# Mutational analysis of an antibody Fv designed against a Comamonas excisionase

The target was an excisionase from Comamonas, or possibly one domain of it: MKQTETATAATRDTVRTDPGQEPSVDWVLAEKYEELTGVTPMAVHNRRRAGVWLDGKHCAVVARRLYVNIKEADKWIQSQISPRRLA

The starting Fv, numbered sequentially along each chain, was: VH: EVQLVESGGGLIQPGGSLRLSCAASGFTLSSYPMSWVRQAPGKGLEWVSVIFRDGKTSYADSVKGRFTISRDNSKNTLYLQMSSLRAEDTAVYYCARMGIIYFDYWGQGTMVTVSS VL: DIQMTQSPFTLSASVGDRVTITCRASQSKNTVVNWYQQKPGKAPKLLIYASNNRPSGVPSRFSGSESGTDFTLTISSLQPEDFATYYCQQNYDDGLTFGQGTKVEIK

This is the structural model for those sequences.
């Protein structure tokens, strides 16, 4: 067996949380989101289907696993409890 | 600096087995979903497999039952065990880190040629 | 199940041209695509994620948009280093699927 190594392109350092940083630390599985918040995976799916939670922003499906972005979910929740409604 | 370095490719006959390795540096491999993505010569990209942060795995239908993704967290290394290789498995195999919904870092790939 | 059809397969353009590449999903609604650039002999590089987000370090001439089932990558002023193949990719119930690729050739 013979292998050939190719040099790897260097890109980013280890993720830190700030604007423009990797969002992977904010994503949890919907089951973990339920453990943290009481929101069920079915409720997440219903929000996706209704278009109020957007894939790639609030949630995502990756190889049949449903993820929730906690930070974006919290922003959305805050927007729902605001008393000021646009038009 | 994030780096991914694949190794273990080579020439193998149909029905043979190979194990690919991907050495990761600059980040903790088990903190991200990790995938293998392949590209046959002159063709497009094809996702092969993912190992999630919790260790669960998923596979493309074309490799299910023949390929096994795994990792060794103490070595910060991802693996792809390939068996029952076929000519259509001939490709450059990339190791890729996932920012959950996208592939943010890629190695330069290792070539696997399956030929009589 | 979402299938991605990428068009055109090959595109010839001059430096300075505005270039548009389209990826069409077989079903609409609440999916996003990611875009990658691949130069010959090199690994792919992330250009655009979640349809319209540009990672730091990616030149501002690259932008993404979506309308219905159509997802678009635009290069506002093509540069010589933009000669490459571009792939769209989606994450949905069938795992991770790439478009067929669009080769951009500089005239």
């Amino acid at each position: 067996m013979k292998q050939t190594e190719t040099a790897t392109a260097a890109t980013r350092d280890t993720v830190r949380t700030d604007p423009g940083q990797e969002p992977s630390v904010d994503w949890v599985l919907a089951e973990k989101y339920e453990e943290l918040t009481g929101v069920t995976p079915m409720a997440v799916h219903n929000r996706r289907r209704a278009g109020v939670w957007l894939d790639g922003k609030h949630c995502a499906v990756v190889a049949r696993r449903l993820y929730v972005n906690i930070k974006e979910a919290d922003k959305w929740i805050q927007s729902q409890i605001s008393p000021r409604r646009l038009a | 600096e994030v780096q991914l370095v694949e190794s273990g490719g080579g020439l193998i006959q149909p029905g043979g087995s190979l194990r690919l390795s991907c050495a990761a540096s600059g980040f903790t491999l088990s903190s991200y979903p990790m995938s293998w993505v392949r590209q046959a010569p002159g063709k497009g990209l094809e996702w092969v497999s993912v190992i999630f942060r919790d260790g669960k795995t998923s596979y493309a239908d074309s490799v299910k039952g023949r390929f096994t993704i795994s990792r060794d967290n103490s070595k910060n290394t991802l693996y792809l065990q390939m068996s029952s290789l076929r000519a259509e498995d001939t490709a450059v195999y990339y190791c890729a880190r996932m920012g959950i919904i996208y592939f943010d870092y890629w190695g330069q790939g290792t070539m696997v040629t399956v030929s009589s | 199940d979402i299938q991605m059809t990428q068009s055109p397969f090959t595109l010839s353009a001059s430096v300075g041209d505005r270039v548009t590449i389209t990826c069409r999903a077989s079903q609409s609604k609440n999916t996003v695509v990611n875009w990658y650039q691949q130069k010959p002999g090199k690994a792919p590089k992330l250009l655009i994620y979640a349809s319209n987000n540009r990672p730091s370090g990616v030149p501002s001439r690259f932008s993404g948009s979506e309308s219905g089932t159509d997802f678009t990558l635009t290069i506002s002023s093509l540069q010589p280093e933009d000669f490459a193949t571009y792939y769209c990719q989606q994450n949905y119930d069938d795992g991770l699927t790439f478009g067929q690729g669009t080769k951009v050739e500089i005239k």

All structures and effects on binding described here came from computation, and none was measured.

## CDR-H3 and the surrounding loops

In step 1, VH I101L was predicted to bind more weakly than its parent, the starting design. The isoleucine in CDR-H3 had rested against target G56, whereas the leucine variant could not be placed reliably on the target. Leucine branches one carbon farther from the backbone, so shape may have mattered in this setting.

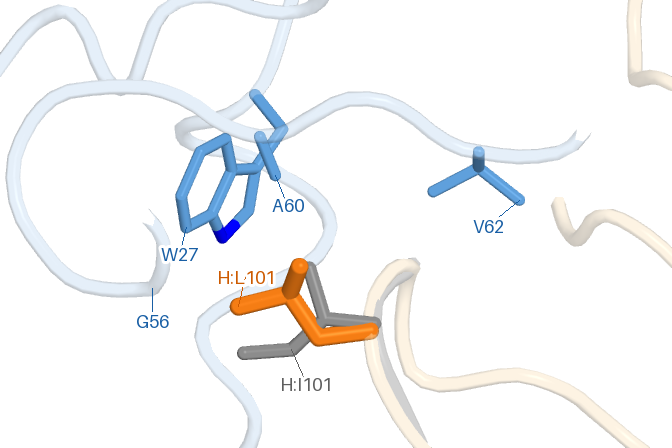
VH I101L laid onto the parent's pose, with the old side chain in gray, the new one in orange and target W27, G56, A60 and V62 in blue. Only one of the repeated predictions is pictured each time, with dashes for its possible hydrogen bonds; the discussion ignores those that don't recur across predictions.

Step 2, VH R97H, also scored below the parent. Neither residue at this position, at the base of CDR-H3, touched the target consistently, yet the Fv shifted and VH R53 lost its hydrogen bond to the backbone of target W27. The arginine may have supported the interface indirectly by shaping the loop.

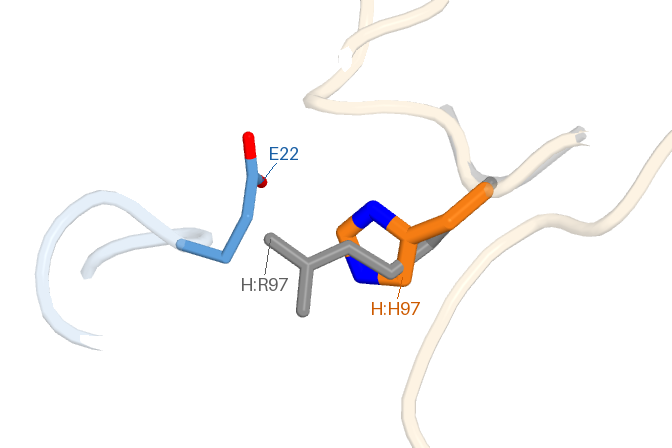
VH R97H near target E22, with the parent laid onto the new pose.

With VH I100T, in step 3, predicted binding was weaker. Threonine met target W27 and Y67 as isoleucine had, although the binding orientation changed. It keeps the branched shape but adds a hydroxyl, which probably suited these aromatic rings less well than hydrocarbon did.

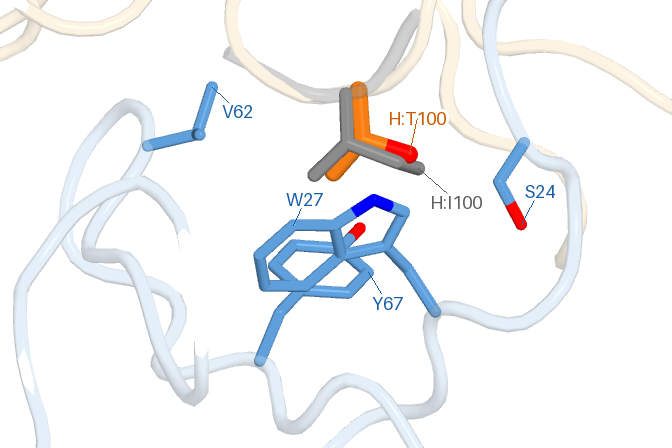
VH I100T among target S24, W27, V62 and Y67, with the parent laid onto the new pose.

Step 4 combined VH S58A + VH Y102A + VL Y92S and scored far below the parent. VH Y102 had lain against target P23, while VH S58 had grazed target A63 and VL Y92 had grazed target V61, A63 and R64. No dependable complex emerged with all three shortened, and the loss could not be assigned to one mutation.

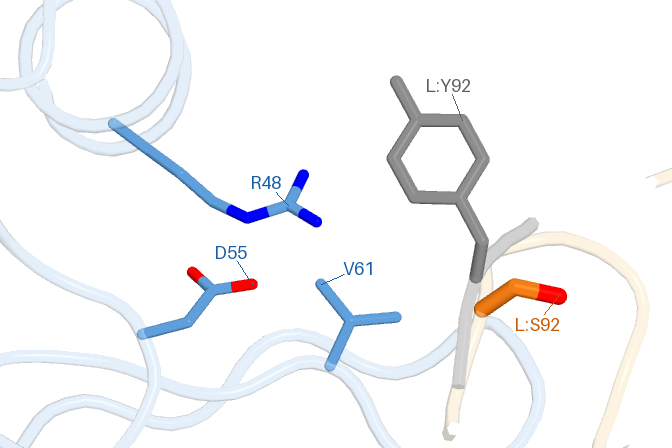
VL Y92S beside target R48, D55 and V61.

In step 5, VH I101L + VH D104H + VH Y105N was predicted to bind far more weakly. Only VH I101 had made a steady contact, with target G56, and the variant's placement was uncertain. The drop exceeded that for VH I101L alone, suggesting that the other two mutations together disturbed the base of CDR-H3.

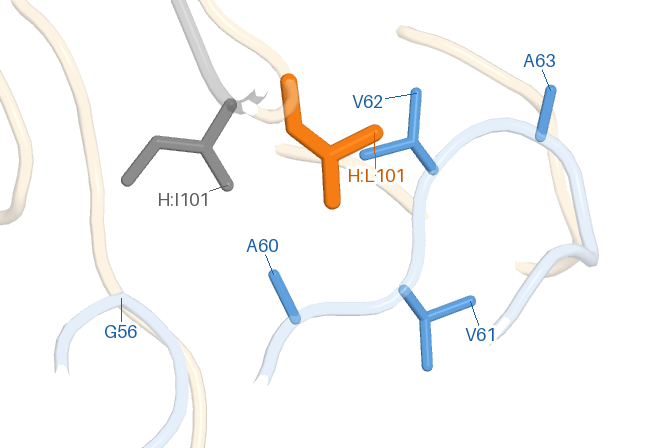
VH I101L laid onto the parent's pose, near target G56, A60, V61, V62 and A63.

Step 6, VH G26S + VH Y32R + VH R97Y + VH I100V, scored below the parent. Two previously unengaged CDR-H1 positions reached the target: VH S26 brushed target R16, and VH R32 lay against target S24 and hydrogen-bonded to it. VH V100 still met target W27 and Y67, and VH Y97 made no lasting contact. As in step 2, however, the Fv moved and the bond from VH R53 to target W27 disappeared, making the loss of VH R97 a plausible shared cause.

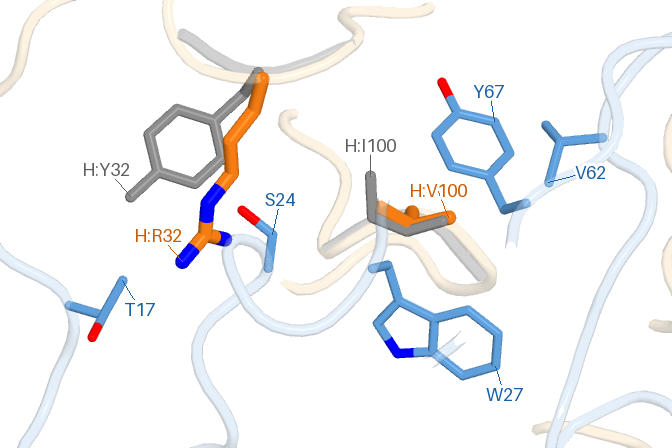
VH I100V + VH Y32R near target T17, S24, W27, V62 and Y67, with the parent laid onto the new pose.

## The hydrophobic patch around target V62 and Y67

Step 7, VH P33L + VH I101L + VL K29W + VL P55A, was predicted to bind more tightly and became the parent. In an altered orientation, VH L33 packed against target V62, where proline had only skimmed target Y67, and VH residue 101 moved from target G56 to A60. VL W29 gained a light contact with target R49, as did VL A55 with target P19 and G20. Better hydrophobic coverage of the target strand may have explained the gain. Since VH I101L had been unfavorable alone, its effect was either altered or outweighed by the accompanying mutations.

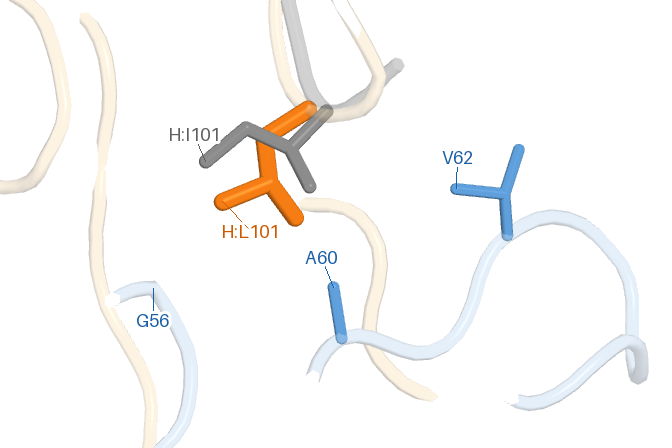
VH I101L beside target G56, A60 and V62.

For VH I100A, in step 8, predicted binding was far weaker. Isoleucine had packed against target W27 and Y67, and the alanine variant had no well-defined binding mode. Together with step 3, this suggested that the aromatic pair needed a nonpolar partner larger than a methyl group.

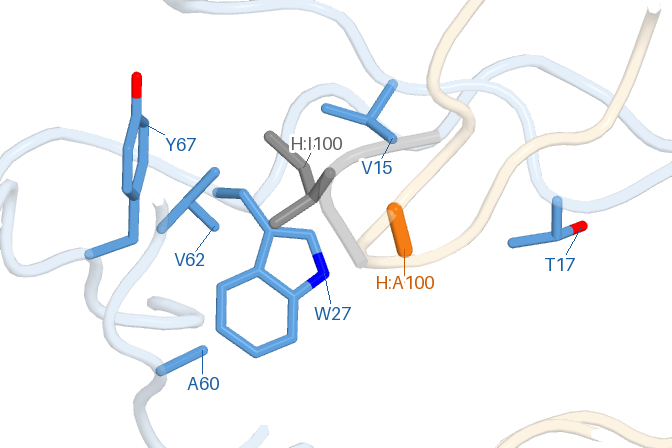
VH I100A among target V15, T17, W27, A60, V62 and Y67.

Step 9 introduced VH F27D + VH F52S + VH Y105N + VL D94V and scored far below the parent. No reliable complex was obtained. VH F52 had covered target V62, R65 and Y67, whereas VH Y105 and VL D94 had made only glancing contacts and VH F27 no steady one. Losing the VH F52 ring was a likely contributor, although it was not tested alone.

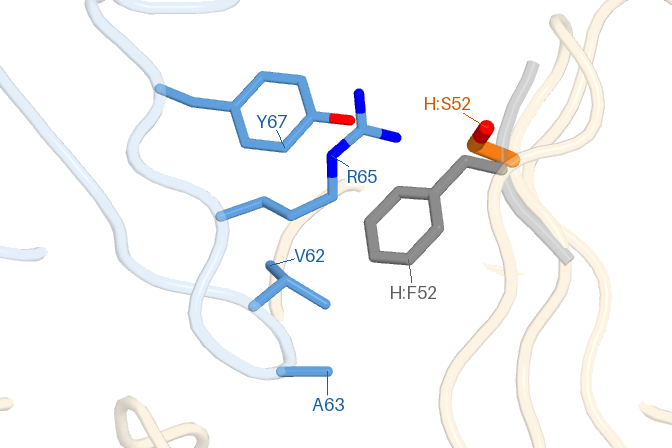
VH F52S laid onto the parent's pose, near target V62, A63, R65 and Y67.

## The rim at target R48 and P19 to E22

In step 10, VL W29Y + VL N30R + VL S56Y + VL L96E was predicted to bind more weakly. VL N30 had hydrogen-bonded to the backbones of target R48 and D55; in the shifted complex, arginine bonded to and lay along R48 but lost D55. VL Y29 gave up the light contact with target R49, and VL Y56 only skimmed target P19 and Q21, where serine had packed against P19. VL E96 brought a charge to the edge of hydrophobic target V62. Any of these changes could have contributed.

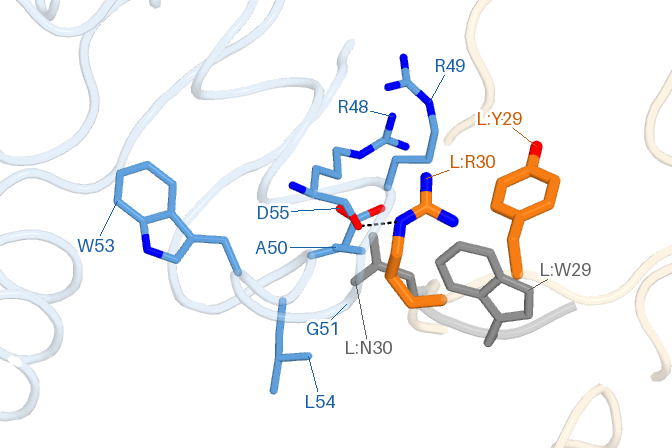
VL N30R + VL W29Y near target R48, R49, W53 and D55.

Step 11, VH Y102A, scored above the parent and was carried forward. The tyrosine had hydrogen-bonded to the backbone of target E22, while alanine made no steady contact. As the Fv resettled, VH M98 reached target V62, VH L101 exchanged target A60 for W27, and the VL N30 backbone gained a hydrogen bond to target R48. Removing a bulky rim residue apparently allowed a better fit elsewhere. The same mutation had been part of the unfavorable step 4, with different partners and a different parent.

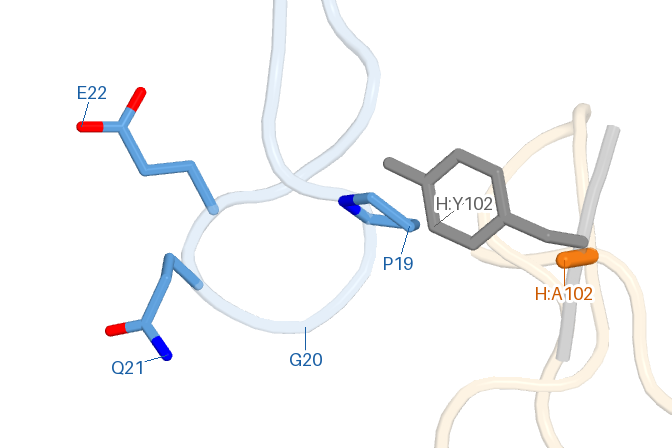
VH Y102A beside target P19, G20, Q21 and E22.

## CDR-L3 and CDR-L2

VL D93G, in step 12, left predicted binding essentially unchanged and was not retained. Although the orientation shifted, aspartate and glycine both made only marginal contact with target A63 and R64, suggesting that the carboxylate had contributed little.

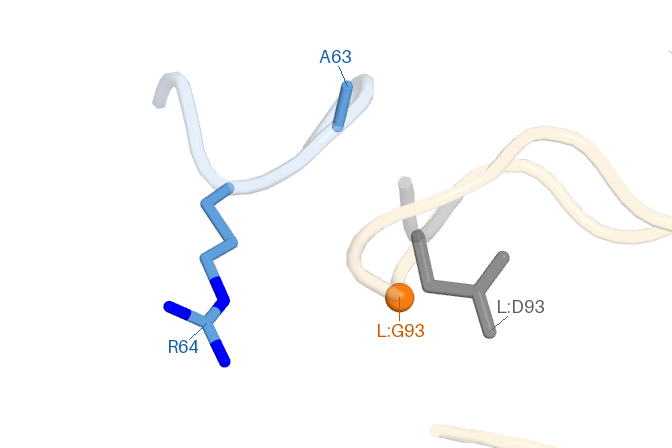
VL D93G beside target A63 and R64.

Step 13, VH Y32N + VL A50P + VL N53D, scored far below the parent. VL A50 had grazed target G56, VL N53 had grazed target D13, T14 and V15, and VH Y32 had lacked a steady partner. These sparse contacts did not explain why the variant could not be placed reliably. Proline may have distorted CDR-L2, or the new aspartate may have repelled target D13.

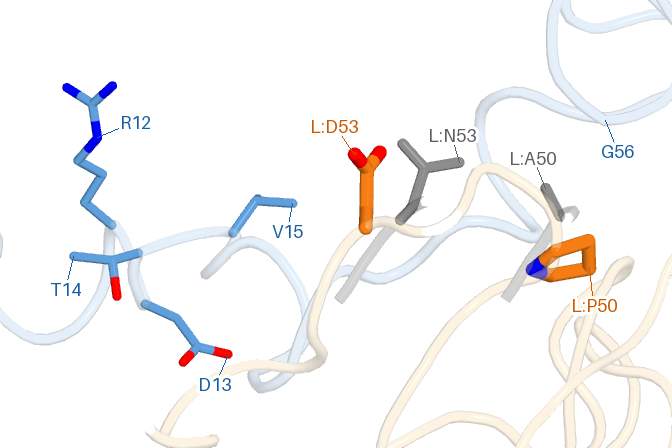
VL N53D + VL A50P near target R12, D13, T14, V15 and G56.

In step 14, VH I100V + VL Y92G + VL D93G scored about level with the parent, which was kept. Valine preserved the packing with target W27 and Y67. The backbone hydrogen bond to target R64 passed from VL residue 92 to VL G93, while VL G92 only brushed target V61, against which tyrosine had packed. VL N30 gained packing with target D55, perhaps offsetting the lost contacts of VH M98, VL T31 and VL L96 with target V62, D55 and A63, respectively.

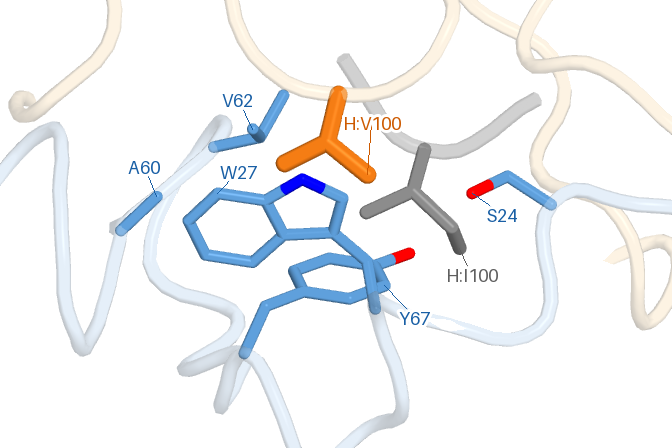
VH I100V among target S24, W27, A60, V62 and Y67.

## The target turn from A63 to R65

Step 15, VH F52L + VH G99S + VL N91M + VL L96R, was predicted to bind far more weakly. VH L52 met target V62, A63 and R65 but no longer Y67, and VH S99 lost a faint contact with target S24. VL N91 had packed against target V62 and paired with the A63 backbone, whereas methionine lay against target G56. VL residue 96 traded packing at target A63 for a hydrogen bond to the V61 backbone. The displaced Fv gained packing elsewhere but lost hydrogen bonds to target S24, R48 and D55, apparently a poor exchange.

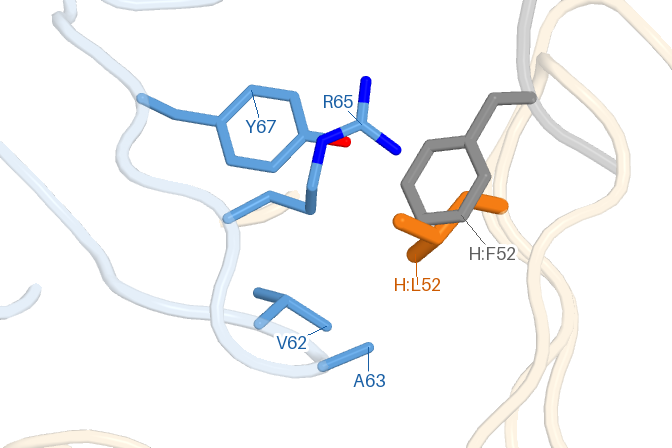
VH F52L beside target V62, A63, R65 and Y67.

With VH D54S, in step 16, predicted binding was far weaker. The aspartate had formed a salt bridge with target R65, and the serine variant yielded no convincing complex. Because serine is polar but shorter and uncharged, this single mutation pointed to the charge pair as an anchor.

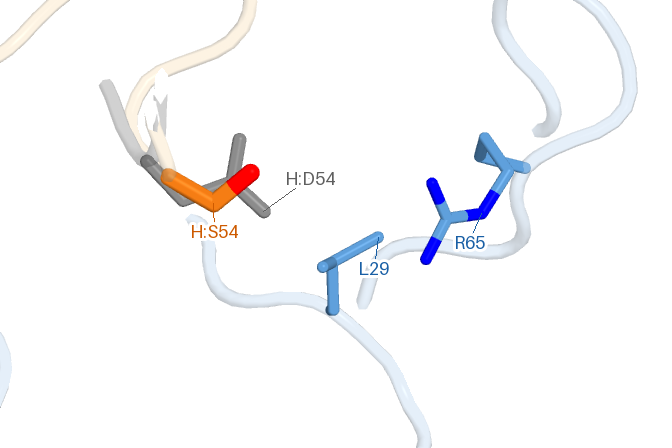
VH D54S near target L29 and R65.

Step 17, VH I100V + VL S51T + VL D93G, scored above the parent and replaced it. Valine maintained the contacts with target W27 and Y67, and VL G93 took over the backbone bond to target R64 from VL Y92. VL residue 51 had no steady contact before or after, while VL T31 and VL L96 lost theirs with target D55 and A63. The contacts did not readily explain the gain. Comparison with step 14 suggested that keeping VL Y92, adding VL T51, or both made the difference.

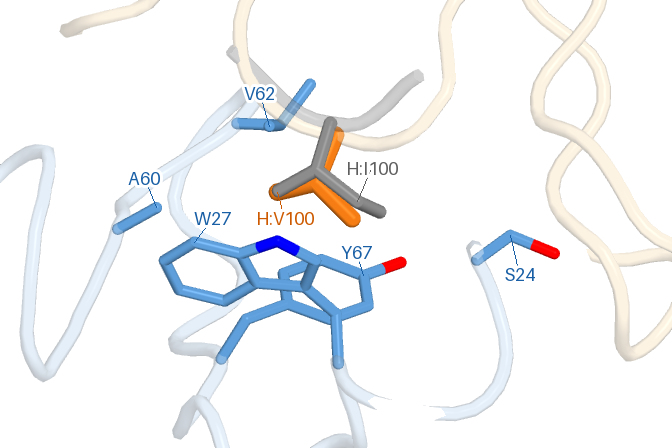
VH I100V among target S24, W27, A60, V62 and Y67.

## The interface as a whole

The best design came from step 17 and was predicted to bind far more tightly than the starting Fv, with a confidently modelled interface. It carried VH P33L + VH I100V + VH I101L + VH Y102A + VL K29W + VL S51T + VL P55A + VL D93G.

Its sequence was: VH: EVQLVESGGGLIQPGGSLRLSCAASGFTLSSYLMSWVRQAPGKGLEWVSVIFRDGKTSYADSVKGRFTISRDNSKNTLYLQMSSLRAEDTAVYYCARMGVLAFDYWGQGTMVTVSS VL: DIQMTQSPFTLSASVGDRVTITCRASQSWNTVVNWYQQKPGKAPKLLIYATNNRASGVPSRFSGSESGTDFTLTISSLQPEDFATYYCQQNYGDGLTFGQGTKVEIK

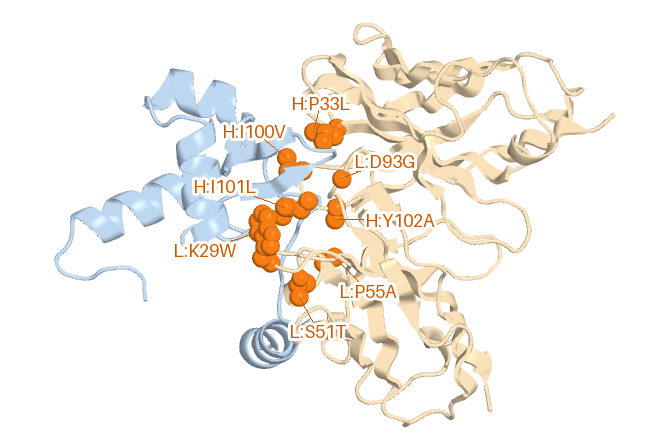
The whole final complex, with the target in pale blue, the binder in pale orange and side chains that differ from the start as orange spheres.

The predictions favored hydrophobic coverage of target W27, V62 and Y67. This came from an aromatic ring at VH 52, isoleucine or valine at VH 100, and nonpolar side chains at VH 33, 98 and 101. Around that core they favored an acidic residue at VH 54 facing target R65. The best design also held the target backbone through VH R53 at S24 and W27, VL N30 at R48 and D55, and the CDR-L3 main chain at A63 and R64. VL Y92 bridged target D55 and V61, VL D94 paired with target R64, and VL W29 lay against target R48 and R49, although none of these was tested alone.

At the rim, alanine was preferred to tyrosine at VH 102 once the step 7 mutations were present. The predictions argued against a polar or very small residue at VH 100, removal of the charge at VH 54, and replacement of VH R97 despite its lack of steady contact. Less directly, the combined mutations cautioned against giving up the VH F52 ring or the hydrogen bonds that CDR-L1 and CDR-L3 made to the target backbone.